The target was a bacterial HIT domain-containing protein.

Target sequence: MSDSIFTKIIKGEIPCHKVYEDDKTLAFLEINPIQPGHVLVVPKVQKHIWDLPDEDYHALMSSVKKVANRIQEVLKPDRVGLQVVGVDVRDHAHVHVFPFNGMAEYRQLPHPAGDEELAEMAEKLRFSN

Starting minibinder sequence: SREGTKRLTERTIKEIRGHGGRLTPEAVRLIEEAVKVAAPQNDTFAIYMASHLREFKAGKDRPKIAKFIMVLLELLLRFLQ

Predicted complex (target, then binder):
Amino acid sequence: MSDSIFTKIIKGEIPCHKVYEDDKTLAFLEINPIQPGHVLVVPKVQKHIWDLPDEDYHALMSSVKKVANRIQEVLKPDRVGLQVVGVDVRDHAHVHVFPFNGMAEYRQLPHPAGDEELAEMAEKLRFSN
Amino acid sequence: SREGTKRLTERTIKEIRGHGGRLTPEAVRLIEEAVKVAAPQNDTFAIYMASHLREFKAGKDRPKIAKFIMVLLELLLRFLQ
């Protein structure tokens, strides 16, 4: 069984800009955001989202809610949106969480973010724990 | 094509390994081509490879970045199997 890209990020083999972590989940900035503040939330268990044991699925969605609330509190957007797609990484669940003001922003194509830009955003969104 | 992307990825890995894991100018050119060809088939790998290549060109910790790129190429090759 081979590690997914997200398992390698969890293990520190590929770097990330962490926002939140607990015993079952990791949240980090998307490096090609749709909007500034775009976060990915992943379970530490490497399974497709609909194959996750209930305990891991509940932990994933609980962390998604925490991250969405943090984005709302810090960035104060009109809305915080969610996407579950999973086409490129089919064996590891990941939930996209991002702010937007109106549907035009929601529909924007992703754009690469620089490392300094991501580091500054992570500083804003990172949980105090 | 899937098969063409696989062959380019294999060639890129061979170039890097043949030079002690270093990113020569030829390896950089091959990585750039691999990013363009891979994107329709696996956008995630293309994004991460492009990001690390940008950091490499900026002069950030080049040996460390080369290792990350090699990890990504190996993941892409397995995806294309």
């Amino acid at each position: 069984m081979s590690d997914s890209i997200f398992t390698k990020i969890i293990k520190g083999e590929i770097p990330c800009h962490k926002v939140y972590e607990d015993d079952k989940t990791l949240a980090f900035l998307e490096i090609n955001p749709i909007q500034p503040g775009h976060v990915l939330v992943v379970p530490k268990v490497q399974k497709h989202i609909w194959d996750l044991p209930d305990e891991d699925y509940h932990a994933l969605m609980s962390s998604v809610k925490k991250v969405a609330n943090r984005i709302q509190e810090v960035l104060k957007p009109d809305r915080v949106g969610l996407q579950v797609v999973g086409v490129d990484v089919r064996d590891h669940a990941h939930v996209h969480v991002f702010p937007f003001n109106g549907m035009a922003e929601y529909r924007q194509l992703p754009h690469p973010a620089g490392d300094e830009e991501l580091a500054e955003m992570a500083e804003k969104l990172r949980f105090s724990n | 094509s899937r098969e063409g992307t696989k062959r380019l990825t294999e060639r890129t890995i061979k170039e890097i390994r043949g030079h002690g894991g270093r990113l020569t100018p030829e390896a950089v050119r091959l990585i750039e081509e691999a990013v363009k060809v891979a994107a329709p088939q696996n956008d995630t790998f293309a994004i991460y490879m492009a990001s690390h290549l940008r950091e490499f060109k900026a002069g950030k910790d080049r040996p460390k970045i080369a290792k990350f790129i090699m990890v990504l190429l190996e993941l892409l090759l397995r995806f294309l199997q």

All structures and binding outcomes described here were computed predictions, not experimental measurements.

## Phe68Trp

In the starting design, Phe68 on the binder's fourth helix lay against target Glu13 and Pro15. The Phe68Trp variant was predicted to bind about as tightly as the start, which remained the current lead. Tryptophan kept only the Pro15 contact, suggesting that a larger ring had little to offer here.

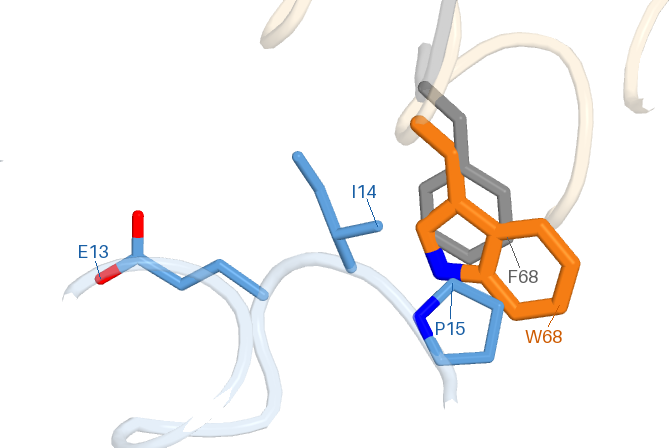
Phe68Trp, with the old side chain in gray, the new one in orange, and target Glu13, Ile14 and Pro15 in blue. Here and below, any dashes link polar atoms that lie close in one sampled model; some don't hold up in repeat predictions, and the text doesn't count them.

## Ser51Tyr

Ser51, on the binder's third helix, only grazed target Ile31. Predicted binding was greatly improved in the Ser51Tyr variant, which became the current lead. Tyrosine packed against target Ile31, Asp115 and Leu118 and formed a hydrogen bond to Asp115. Its ring probably covered nonpolar surface beyond the reach of serine, while its hydroxyl suited the neighboring acid.

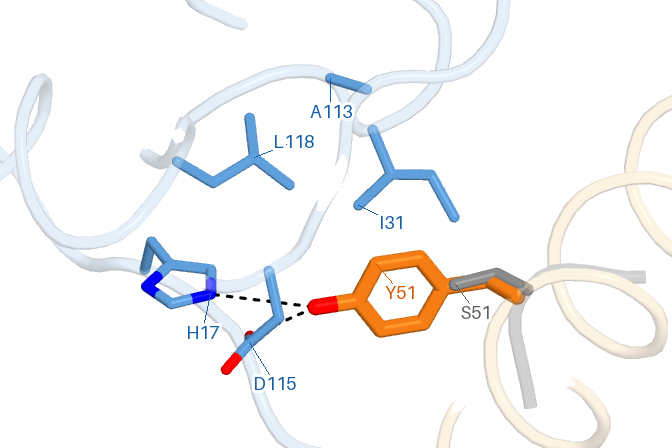
Ser51Tyr with target His17, Ile31, Ala113, Asp115 and Leu118.

## Val71Asp

Binder Val71, on the fourth helix, rested on target Lys8 and Ile14. Val71Asp undermined the modelled interaction and was not kept. Aspartate formed a salt bridge with Lys8, but lost Ile14 and sat near the like charge of target Glu13. The ion pair apparently could not repay the lost packing and added repulsion.

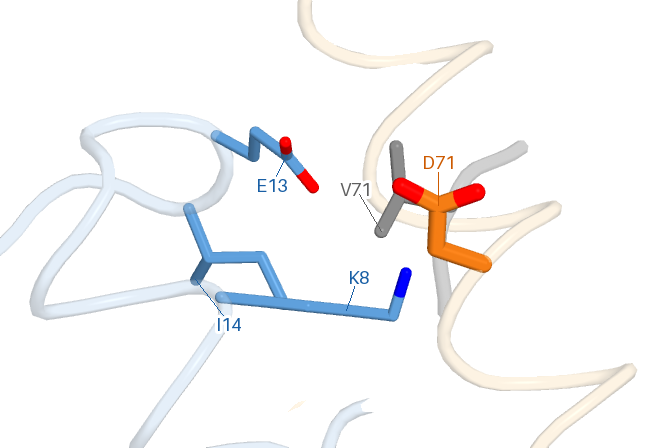
Val71Asp with target Lys8, Glu13 and Ile14.

## Tyr51Leu

The current lead's Tyr51 spanned target Ile31, Asp115 and Leu118. The Tyr51Leu variant was predicted to bind far less tightly, so tyrosine stayed. No reliable placement on the target emerged, which suggested that hydrophobic character alone was insufficient at this position.

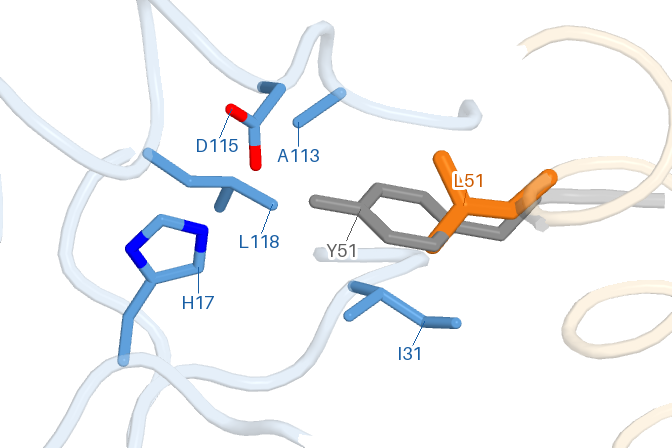
Tyr51Leu with target residues including Ile31, Asp115 and Leu118.

## Arg54Lys

Arg54, on the binder's third helix, brushed target Pro112 and Ala113. Computed binding was essentially unchanged with Arg54Lys, and the substitution was not carried forward. Lysine preserved the positive charge but made no persistent target contact, so the arginine's light touch probably mattered little.

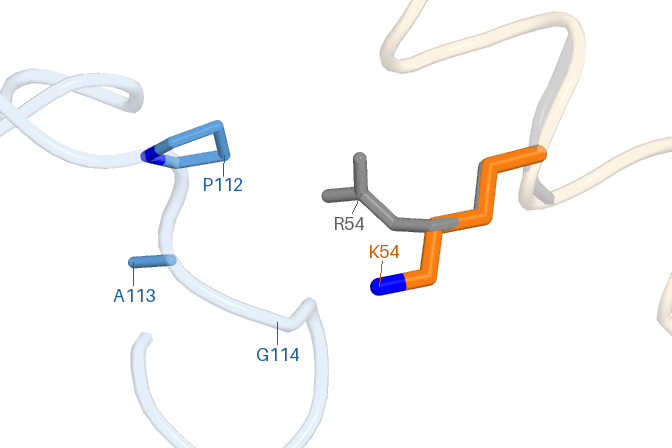
Arg54Lys with target Pro112, Ala113 and Gly114.

## Tyr51Ile

Tyr51Ile put a branched aliphatic side chain in place of the binder ring that met target Ile31, Asp115 and Leu118. The substitution severely weakened the predicted interaction and was dropped. As with leucine, the binding geometry was uncertain. Tyrosine's reach, flat ring or hydroxyl seemed necessary, although these variants did not distinguish among them.

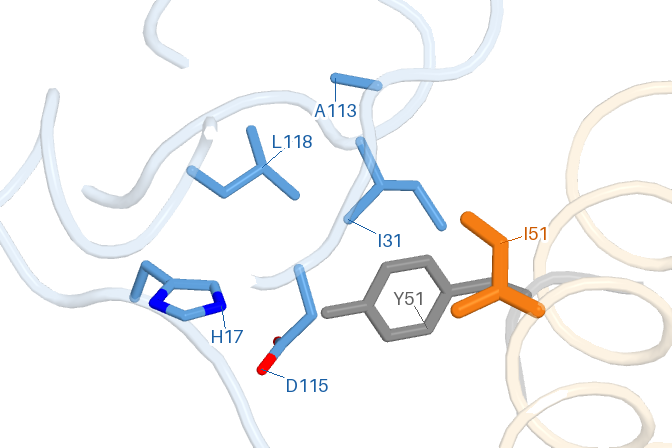
Tyr51Ile with target residues including Ile31, Asp115 and Leu118.

## Val71Leu

Val71Leu lengthened the binder side chain lying against target Lys8 and Ile14. This variant was predicted to bind less tightly than the current lead and was set aside. Leucine touched target Glu13 instead, and binder Tyr48 also lost contact with Ile14. Both substitutions at position 71 thus gave up valine's packing on Ile14, suggesting that its compact nonpolar shape fitted the site.

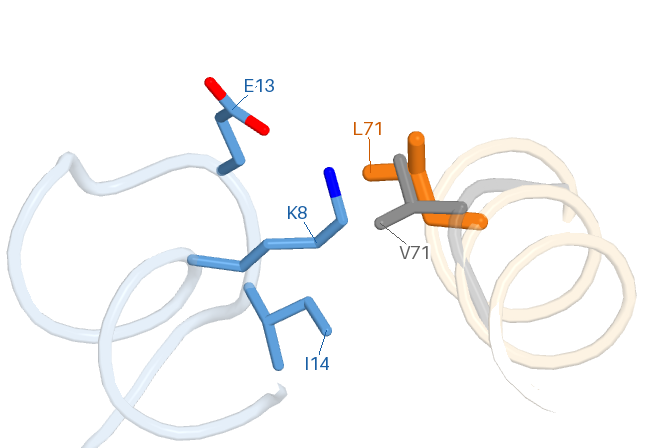
Val71Leu with target Lys8, Glu13 and Ile14.

## Leu72Asn

Leu72, on the binder's fourth helix, nestled against target Ile5 and Ile14. Predicted binding was greatly impaired in the Leu72Asn variant, and leucine was retained. The variant could not be placed with confidence. A likely reason was that a polar amide is costly to bury against isoleucine side chains, which offer it no hydrogen bonds.

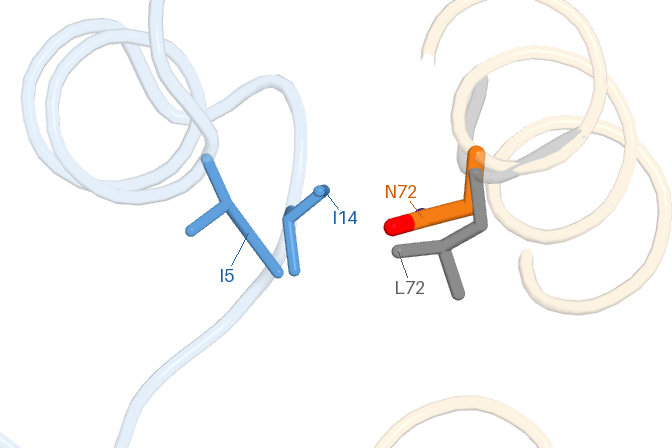
Leu72Asn, laid onto the earlier design's pose, with target Ile5 and Ile14.

## Arg54Lys and Leu75Phe

This variant combined Arg54Lys with Leu75Phe. Binder Arg54 had skimmed target Pro112 and Ala113, while Leu75, on the fourth helix, had leaned on target Ile5 and Lys8. Together the substitutions strongly undermined the modelled interaction, and neither was kept.

Lys54 again found no lasting partner, Phe75 touched only Ile5, and target Asp115 lost its packing with binder Glu55 and its salt bridge with binder Lys60. Since Arg54Lys alone had been neutral, phenylalanine was the likelier cause, perhaps because its rigid bulk shifted the binder.

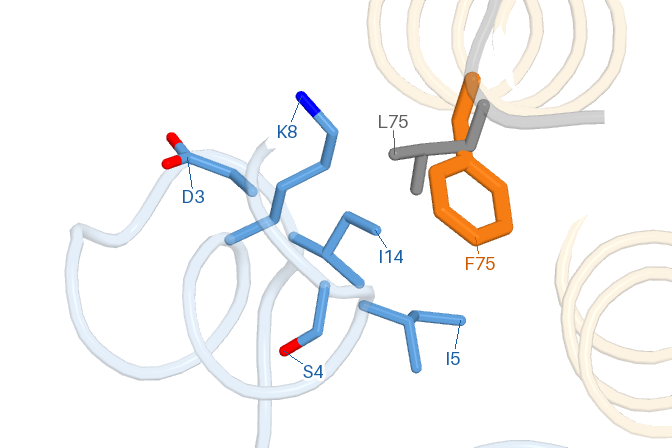
Leu75Phe with target Asp3, Ser4, Ile5, Lys8 and Ile14.

## Phe68Val and Arg78Asp

Phe68Val and Arg78Asp both altered the binder's fourth helix, where Phe68 had contacted target Glu13 and Pro15, and Arg78 had met target Ser2. The variant was predicted to bind more tightly and became the current lead.

Val68 settled against target Ile14 and Pro15, while Asp78 made only glancing contact with Ser2. Valine may have fitted the nonpolar patch better, and aspartate may have been more compatible with the positive charge of target Lys8. Neither substitution was tested alone, so the credit could not be divided.

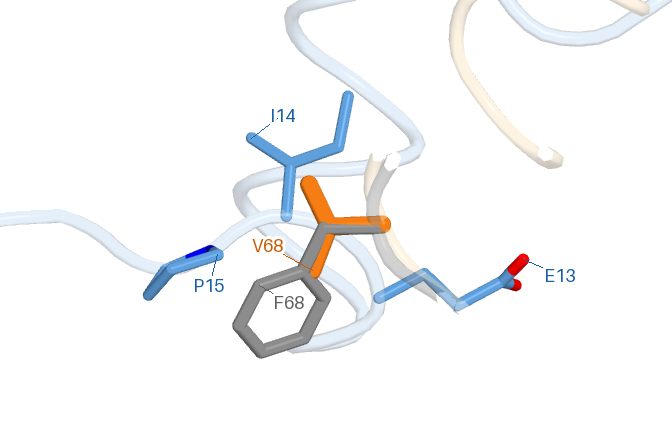
Phe68Val with target Glu13, Ile14 and Pro15.

## Ile47Asn

Ile47, on the binder's third helix, touched target Ile31 and Asn32. Predicted binding was about the same for the Ile47Asn variant, and isoleucine stayed. Asparagine kept Asn32 but lost Ile31. The loss may have been tolerable because binder Tyr48 and Tyr51 also covered Ile31.

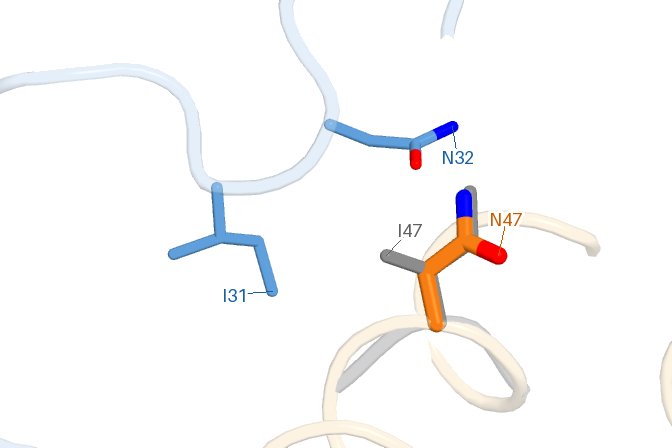
Ile47Asn with target Ile31 and Asn32.

## Leu75Gly

Leu75Gly removed the binder side chain that rested on target Ile5 and Lys8. The substitution left the computed strength of the interaction largely undisturbed and was not adopted. Glycine scarcely reached Lys8, but binder Phe45 now met Ile5, possibly compensating. The salt bridge from binder Lys60 to target Asp115 also disappeared, suggesting that it was dispensable. Position 75 seemed to accept lost bulk more readily than added bulk.

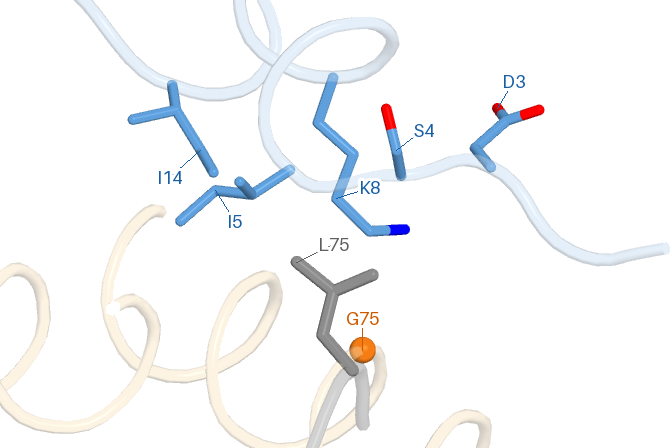
Leu75Gly with target Asp3, Ser4, Ile5, Lys8 and Ile14.

## Tyr48Val

Tyr48, on the binder's third helix, sat among target Ile5, Ile9, Ile14 and Ile31. The Tyr48Val variant was predicted to bind less tightly than the current lead and was discarded. Valine retained Ile5 and Ile31 but lost Ile9 and Ile14, and was probably too short to fill this hydrophobic site.

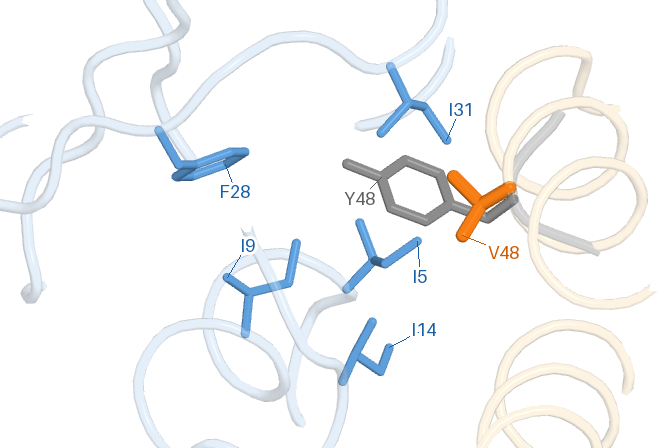
Tyr48Val with target Ile5, Ile9, Ile14, Phe28 and Ile31.

## Asp43Pro

Asp43, at the start of the binder's third helix, made a backbone hydrogen bond to target Asp88 but also brought a like charge close to it. Predicted binding improved with Asp43Pro, and this variant became the current lead. Proline packed against Asp88 without the hydrogen bond. Relief of charge repulsion was a plausible reason for the gain, and proline is also often well accommodated in the first turn of a helix.

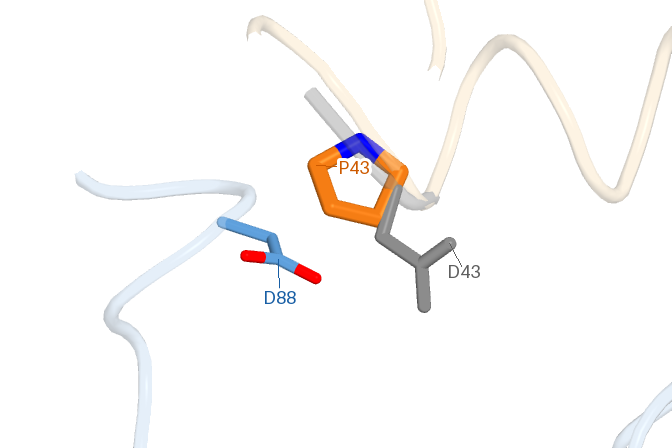
Asp43Pro with target Asp88.

## Tyr48Val and Tyr51Asn

Tyr48Val and Tyr51Asn replaced the binder ring seated among the target's isoleucines and the one spanning target Ile31, Asp115 and Leu118. The pair greatly weakened the modelled interaction, and both tyrosines were retained. No dependable bound arrangement was obtained. The setback exceeded that of Tyr48Val alone in the previous lead, consistent with a further cost from losing Tyr51, although Tyr51Asn was not tested separately.

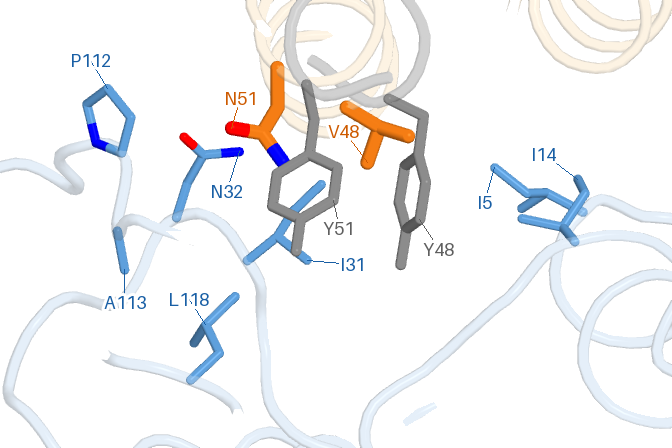
Tyr48Val and Tyr51Asn with target residues including Ile5, Ile14, Ile31 and Leu118.

## Tyr48Glu

Tyr48Glu introduced an acid where the binder's tyrosine met target Ile5, Ile9, Ile14 and Ile31. The variant was predicted to bind far less tightly than the current lead and was rejected. Like valine, glutamate reached only Ile5 and Ile31. Its larger penalty probably reflected the added cost of drawing a charge out of water into nonpolar surroundings.

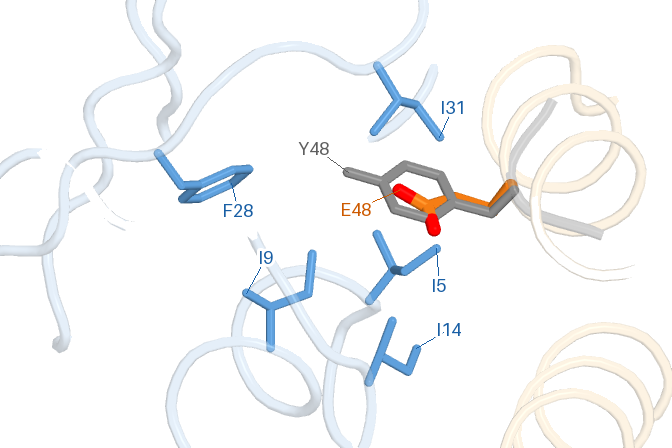
Tyr48Glu with target Ile5, Ile9, Ile14, Phe28 and Ile31.

## Phe45Ile

Phe45, on the binder's third helix, had no consistent target contact in the current lead. Predicted binding was improved in the Phe45Ile variant, which took the lead. Isoleucine likewise had no regular partner, and binder Thr44 lost a hydrogen bond to target Asp88. The contacts did not explain the gain.

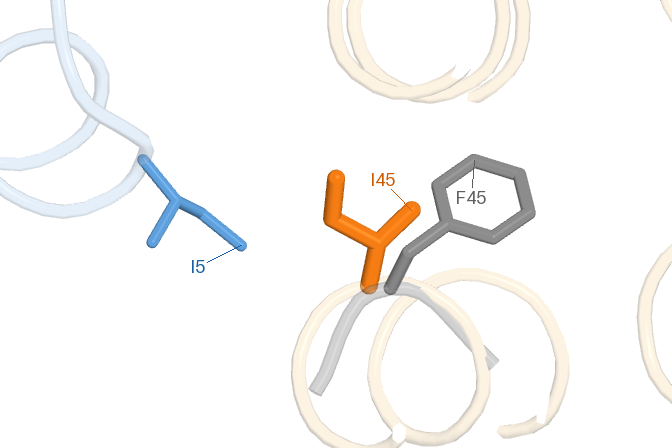
Phe45Ile with target Ile5.

## The resulting design

The best design carried Asp43Pro, Phe45Ile, Ser51Tyr, Phe68Val and Arg78Asp. It was predicted to bind far better than the start, through a confidently modelled interface.

Final sequence: SREGTKRLTERTIKEIRGHGGRLTPEAVRLIEEAVKVAAPQNPTIAIYMAYHLREFKAGKDRPKIAKVIMVLLELLLDFLQ

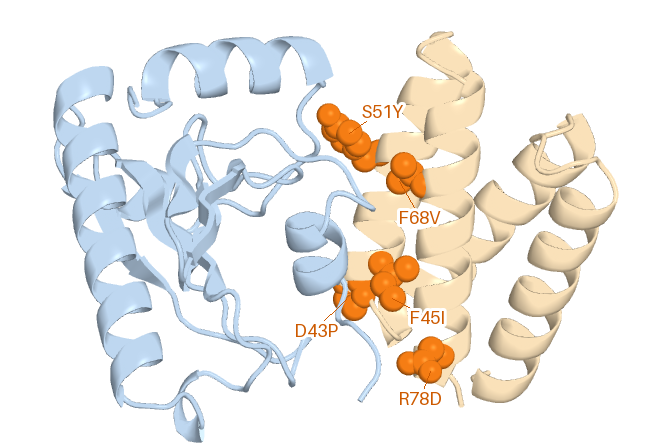
The whole final complex, with the target in pale blue, the binder in pale orange, and side chains that differ from the start as orange spheres.

The predictions favored a binder that covered the target's hydrophobic patch of Ile5, Ile9, Ile14 and Ile31 with closely fitting side chains. On the binder's third helix, Tyr48 reached across this patch, and Tyr51 extended the interface to target Leu118 and Asp115, adding a hydrogen bond to the latter. On the fourth helix, nonpolar Leu72 and compact Val71 were preferred against target Ile14.

Around this core, the predictions favored proline over an acid at binder position 43, facing target Asp88, as well as isoleucine at 45 and the combination of Val68 with Asp78, which hydrogen-bonded to target Ser2 in the final model. Binder positions 47 and 54 each tolerated the substitution tried, and 75 tolerated glycine. The changes to avoid, by these predictions, were smaller nonaromatic residues at 48 or 51, charged or polar replacements facing the isoleucines at 48, 71 or 72, and extra bulk at 71 and probably 75.